Variants of a minibinder against a cupin domain-containing protein

Target, a cupin domain-containing protein from Actinomycetes: MTNNAAPTVRKFDTAHSDRTTQLPDHRIRITPAVEATEGGPLSAYGATFGQGERAKLPAPYEEVWVIVRGLLRLNWNGDSLTVGAGEYLHVPRNSPGEVEALEETTLVCVSVPAH

Starting minibinder: SRAREVVLEKARTALRRMVRQGYSLEAFREWARKLIREAGIPDPERMLEELLRGFEEYARSFHAR

Backbone model:
Amino acid sequence: MTNNAAPTVRKFDTAHSDRTTQLPDHRIRITPAVEATEGGPLSAYGATFGQGERAKLPAPYEEVWVIVRGLLRLNWNGDSLTVGAGEYLHVPRNSPGEVEALEETTLVCVSVPAH
Amino acid sequence: SRAREVVLEKARTALRRMVRQGYSLEAFREWARKLIREAGIPDPERMLEELLRGFEEYARSFHAR
Repeated sequence: MTNNAAPTVRKFDTAHSDRTTQLPDHRIRITPAVEATEGGPLSAYGATFGQGERAKLPAPYEEVWVIVRGLLRLNWNGDSLTVGAGEYLHVPRNSPGEVEALEETTLVCVSVPAH
Repeated sequence: SRAREVVLEKARTALRRMVRQGYSLEAFREWARKLIREAGIPDPERMLEELLRGFEEYARSFHAR
């Protein structure tokens, strides 16, 4: 959809599109939305983690994870906290730790730089 | 072709998360092979090689940072 015409606002579904992709051997689905191939500064996508699935935090990106539905438990440096619908995480570049989906969880992730 | 574009888009989407989650190259290979077959790509081994290069390049960049 990218072109050199005037900017266009786009709407995305967090969890479902014809581009939603399930990872092998795990209940993790990614629904791409804004991608590096568009040439902008950020990436954005939806992610759904089945109950009990885990996601690692360390990455060479600074991110925000907005929880749309469900509940995550974040574990890092011996501490933990939970994040549920209406809450969000700021994930600095190379943050240690991981999250666990305490129930099926759907979220929007925005990452800088685009990847 | 449109089929190739869809395969490339899905592979790009999956490999980013797979690398972060610690999947092996072999796990990606088997998944990609299935994706290519389901899409009916005419030269599946050539496309598989392309996708494997993409995975390796991304993994290298991801872990270098």

All structures and binding outcomes here were predicted by a computational model rather than measured.

1. T13I and R20Y, both in the binder's first helix, together scored far below the starting design. Thr13 had rested against the target's Thr21, Ile30 and Pro32, while Arg20 had formed a salt bridge with target Glu63 and hydrogen bonds to the backbone of Lys56 and Leu57. Tyrosine cannot supply that positive charge, but the variant could not be placed reliably on the target, and neither change could be blamed alone. The start remained the working design.

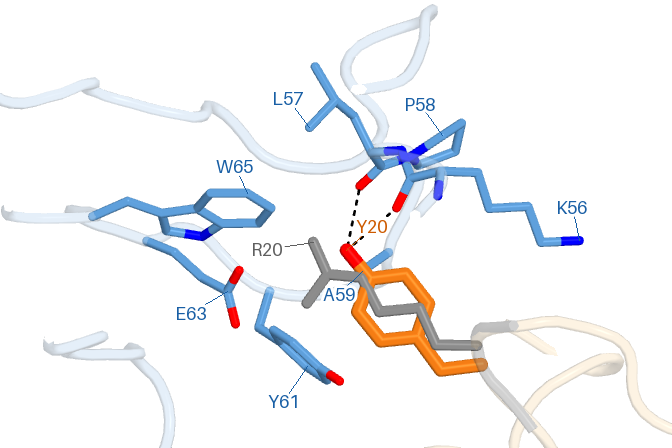
R20Y, with the old side chain in gray, the new one in orange, and target residues including Lys56, Leu57 and Glu63 in blue. Only one of the repeated predictions is pictured each time, with dashes for its possible hydrogen bonds; the description keeps to bonds found in a majority of the models.

2. M18W left the modelled interaction about the same and was not kept. In the first helix, Met18 had lain against the target's loop residues Leu23 and Pro24, and tryptophan reached His26 as well. Hydrogen bonds from binder Arg16, Arg20 and Gln21 to the target backbone were lost, perhaps cancelling any benefit from the larger ring.

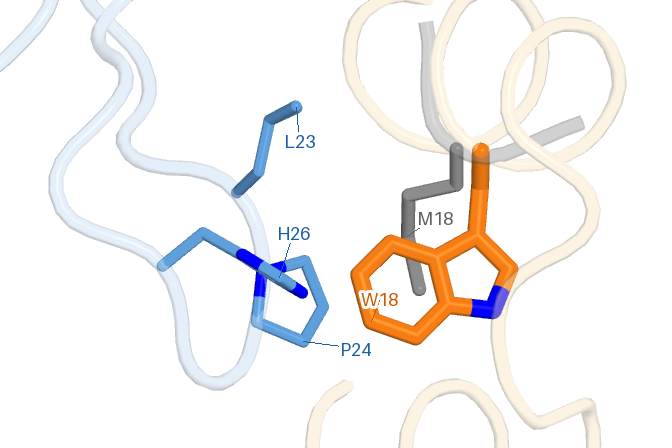
M18W beside target Leu23, Pro24 and His26.

3. With R17F, also in the first helix, the variant scored level with the working design and was set aside. Arginine had touched the target's Leu23 and Ile30 and hydrogen-bonded to its Tyr45. Phenylalanine gave up that bond but extended the nonpolar contact to target Ile28 and Phe49, apparently an even trade.

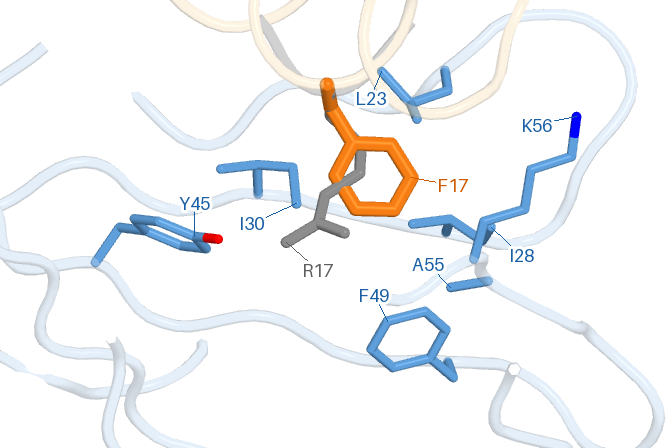
R17F among target Leu23, Ile28, Ile30, Tyr45 and Phe49.

4. F62S made the modelled interaction much weaker, so Phe62 stayed. From the binder's third helix, its ring had covered Ala59, Pro60 and Tyr61 in a target loop, whereas serine only grazed Pro60. This largely nonpolar patch probably needs a broad hydrophobic partner, which a small polar side chain cannot provide.

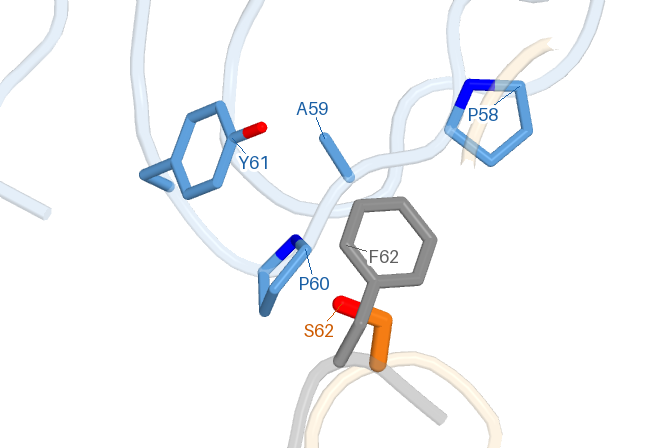
F62S facing target Ala59, Pro60 and Tyr61.

5. L15T scored above the working design and was carried forward. Neither leucine nor threonine at this first-helix position made lasting contact with the target. Elsewhere, binder Lys10 gained a hydrogen bond to the backbone of target Asp18, and binder Arg12 and Gln21 settled against target Thr37 and Ala55, respectively. The helix may have shifted a little, but no direct contact explained the gain.

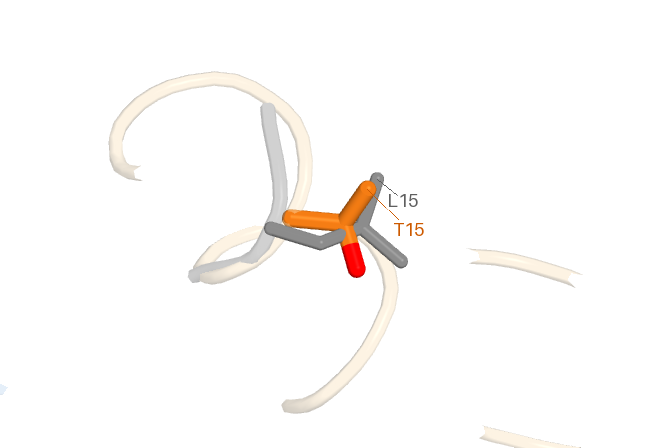
L15T, with no target residue near enough to be drawn.

6. The pair R12H and R20L was expected to hurt binding and was dropped. In the first helix, Arg12 had leaned on target Thr37, and histidine only brushed that area. Leu20 still touched target Ala59 but lost arginine's salt bridge to Glu63 and its hydrogen bonds to the target backbone. Those polar losses were a plausible cause, although the effects of the two changes could not be separated.

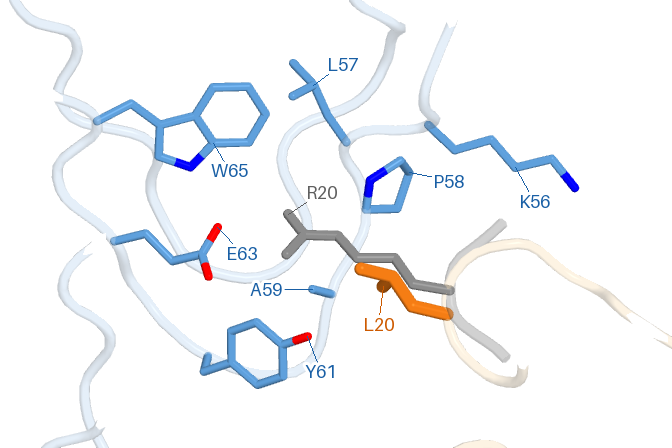
R20L near target Lys56, Leu57, Ala59 and Glu63.

7. T13R scored far below the working design and was not adopted. Threonine had fitted against the target's Thr21, Ile30 and Pro32, but with arginine no dependable bound arrangement emerged. A long, charged side chain probably cannot fit against this close, mostly nonpolar surface.

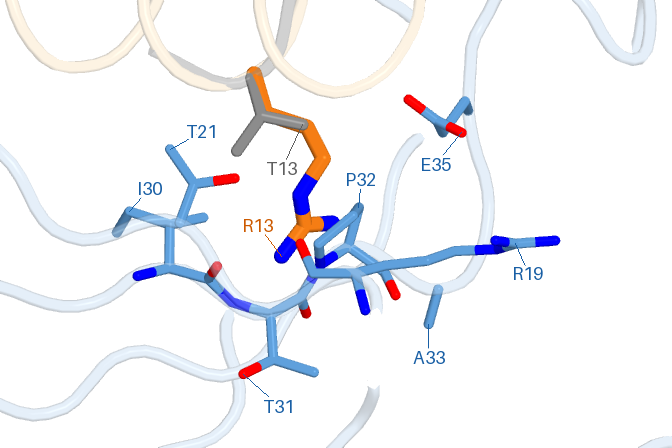
T13R laid onto the earlier design's pose, near target Thr21, Ile30 and Pro32.

8. When R17Q and R65Q were made together, the modelled interaction got stronger, and both entered the working design. Gln17 preserved arginine's contacts with target Leu23 and Ile30 and its hydrogen bond to Tyr45. At the binder's C-terminus, Gln65 lay against target Pro60 as arginine had. These contacts did not explain the gain or assign it to either change. Shedding positive charge may have helped, since position 17 faced nonpolar residues and Arg65 had been near target Arg93 in the starting design.

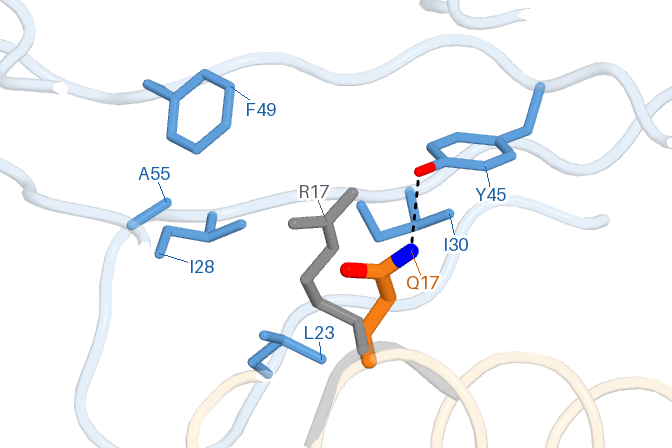
R17Q beside target Leu23, Ile30 and Tyr45.

9. Combining Q21D with F62W weakened the modelled interaction greatly, and neither was kept. Trp62 covered the same target loop residues as phenylalanine. In the first helix, Asp21 retained glutamine's hydrogen bond to the backbone of target Lys56 but no longer nestled against Ala55 and Lys56. The bond from binder Gln17 to target Tyr45 also disappeared. The shorter, charged aspartate looked the likelier cause, though this pair alone could not establish that.

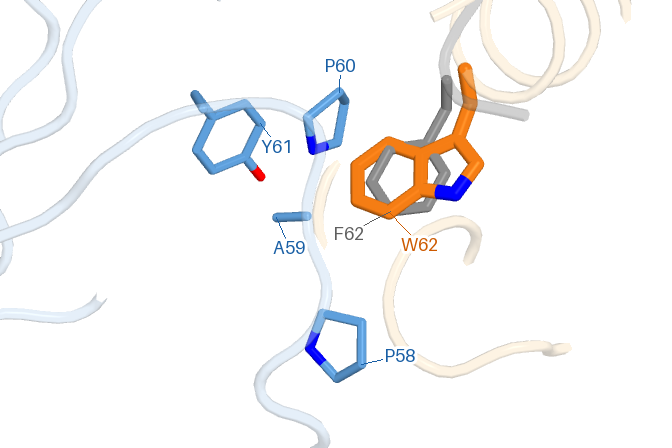
F62W next to target Ala59, Pro60 and Tyr61.

10. Q17F scored below the working design, which kept its glutamine. Phenylalanine still touched target Leu23 and Ile30 but could not hydrogen-bond to Tyr45, and this time it did not reach Ile28 or Phe49. That may explain why the same ring had broken even against arginine in variant 3: here it surrendered the bond without the extra nonpolar contact.

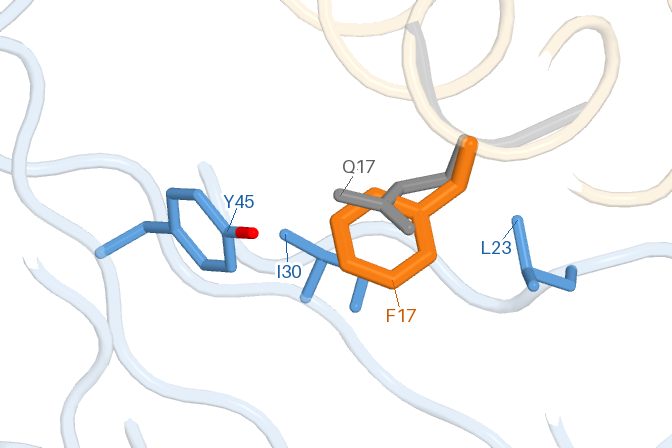
Q17F with target Leu23, Ile30 and Tyr45.

11. K10Q together with R20V was expected to hurt binding badly, and the working design stood. In the first helix, Lys10 had hydrogen-bonded to the backbone of target Asp18 and Thr20; glutamine held on to Thr20 and also touched Thr21. Val20 only skimmed the target, losing arginine's salt bridge to Glu63, its bond to the Leu57 backbone and its close fit with Ala59. The loss looked greater at position 20, but either change could have contributed.

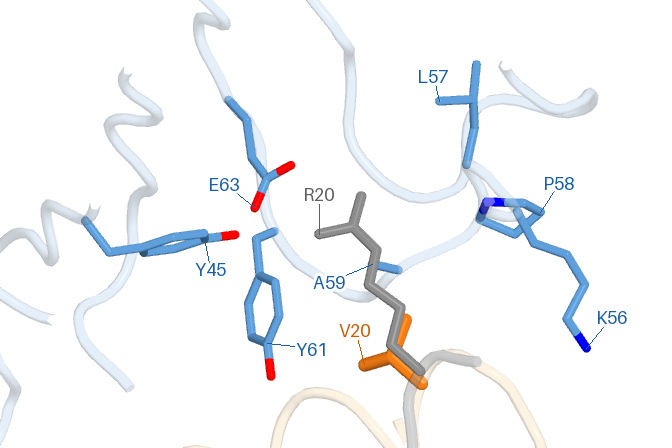
R20V near target Leu57, Ala59, Tyr61 and Glu63.

12. R20A on its own made the modelled interaction weaker and was discarded. Alanine made only faint contact with target Tyr61, leaving Leu57, Ala59 and Glu63 without their arginine partner. This variant isolated position 20 and suggested that arginine's reach and charged tip mattered, in keeping with the poorer results for the pairs containing tyrosine, leucine or valine there.

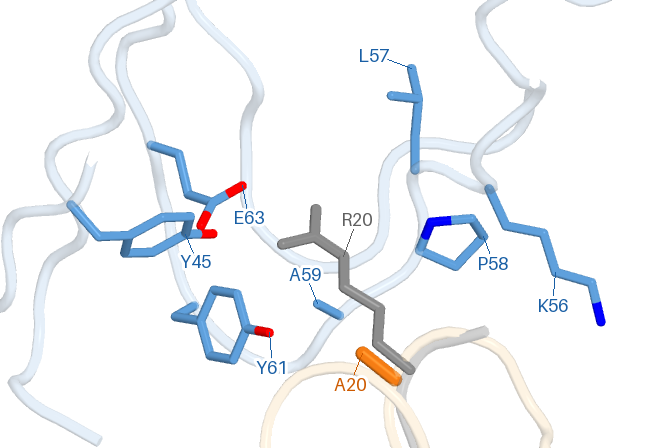
R20A opposite target Leu57, Ala59, Tyr61 and Glu63.

13. With E9A, the modelled interaction got stronger, and the change joined the working design. Glu9, in the first helix, had formed a salt bridge with target Arg19 but also sat near the negatively charged target Glu35. Alanine still touched Arg19, and binder Val6 and Lys10 now met it too, although Lys10 lost its hydrogen bonds to the target backbone. Relief of repulsion and closer packing probably outweighed the lost bonds. A salt bridge has to be judged together with the other charges around it.

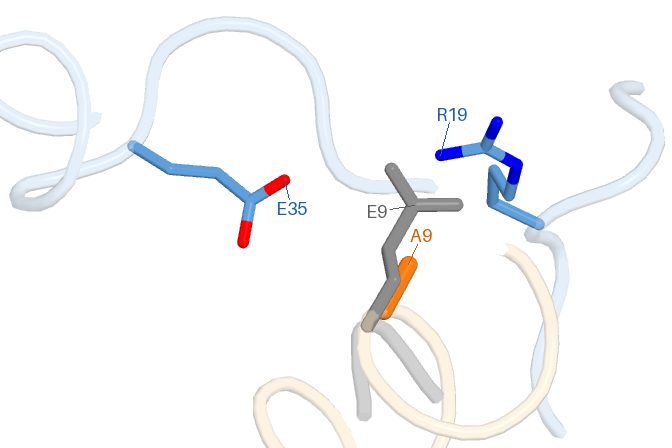
E9A beside target Arg19 and Glu35.

14. R16K was expected to make little difference and was not carried forward. Like arginine, lysine at this first-helix position lay against target His115 and hydrogen-bonded to its backbone. It added a salt bridge to target Glu35 without evident benefit, perhaps because pairing charges also costs them favorable contact with water.

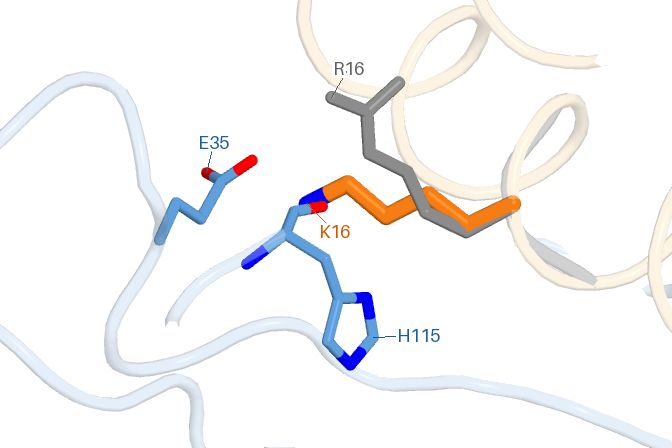
R16K near target Glu35 and His115.

15. F62W, now made alone, scored about even with the working design, so phenylalanine remained. Both rings covered target Ala59, Pro60 and Tyr61, suggesting that either aromatic side chain suited the patch. This pointed to Q21D as the main liability in variant 9, although the working design had since acquired E9A.

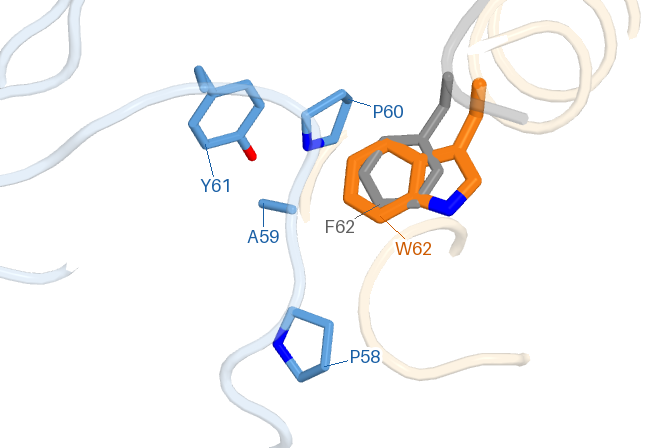
F62W alongside the target loop from Pro58 to Tyr61.

16. After R16S, the modelled interaction was essentially unchanged, and arginine was retained. Serine scarcely reached target His115 and lost the hydrogen bond to its backbone, while binder Tyr58 gained a hydrogen bond to that histidine. Either the new bond compensated or position 16 contributed little, which would also fit the lysine result.

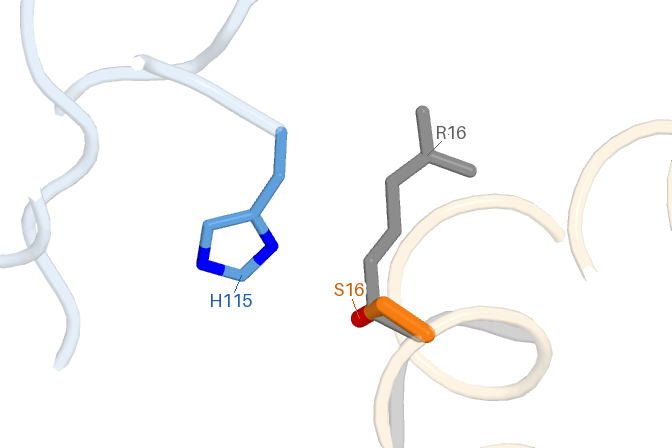
R16S next to target His115.

17. Q21Y was expected neither to help nor to hurt, and was left out. Tyrosine lost glutamine's hydrogen bond to the backbone of target Lys56, but stayed against Ala55 and Lys56 and also reached Leu23. Aspartate in variant 9 had done the reverse, keeping the bond and losing the packing, so packing may be the more useful contribution here.

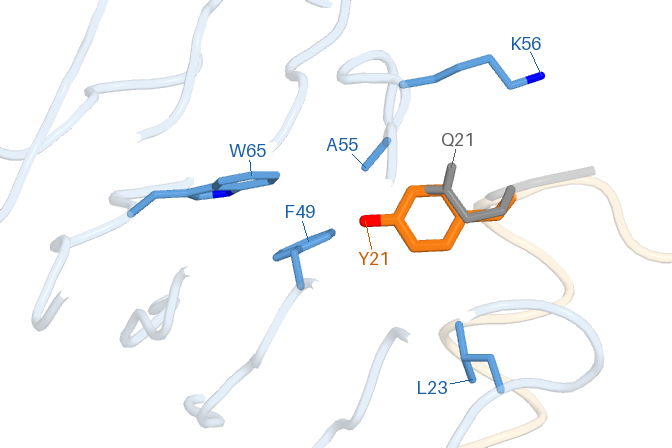
Q21Y among target Leu23, Ala55 and Lys56.

The best design overall was variant 13, which carried E9A, L15T, R17Q and R65Q. It scored far above the start, and its interface was predicted with confidence.

Final sequence: SRAREVVLAKARTATRQMVRQGYSLEAFREWARKLIREAGIPDPERMLEELLRGFEEYARSFHAQ

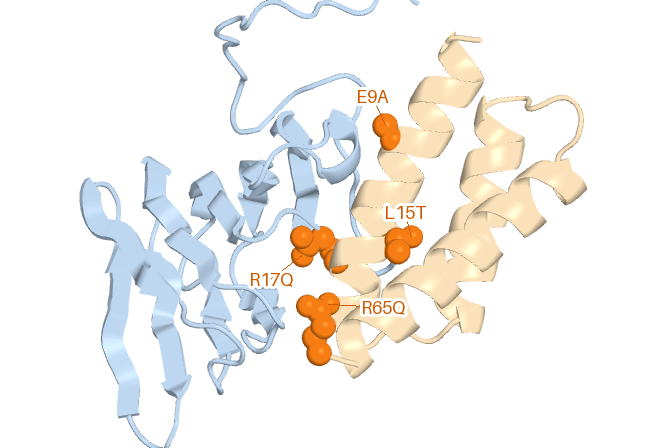
The whole final complex, with the target in pale blue, the binder in pale orange and the side chains that differ from the start as orange spheres.

Against this target, the predictions favor a binder whose first helix carries most of the interface, supported by an aromatic residue from the third. They favor arginine at binder position 20, reaching target Glu63 and the Leu57 backbone, and phenylalanine or tryptophan at position 62, covering target Ala59, Pro60 and Tyr61. A compact threonine suits position 13, against target Thr21 and Ile30. Glutamine suits position 17, where it can touch target Leu23 and Ile30 while hydrogen-bonding to Tyr45. Alanine is preferred to glutamate at position 9, and threonine to leucine at position 15, the latter apparently for indirect reasons. Glutamine at position 65 was favored only as part of a pair.

The predictions leave more freedom at binder position 16, and tolerate tryptophan at 18 and tyrosine at 21. They argue against a long, charged residue at 13, a small polar one at 62, the loss of arginine at 20, a negative charge near target Glu35, and probably aspartate at 21. Added bulk or an extra salt bridge was not in itself enough to strengthen the modelled interaction.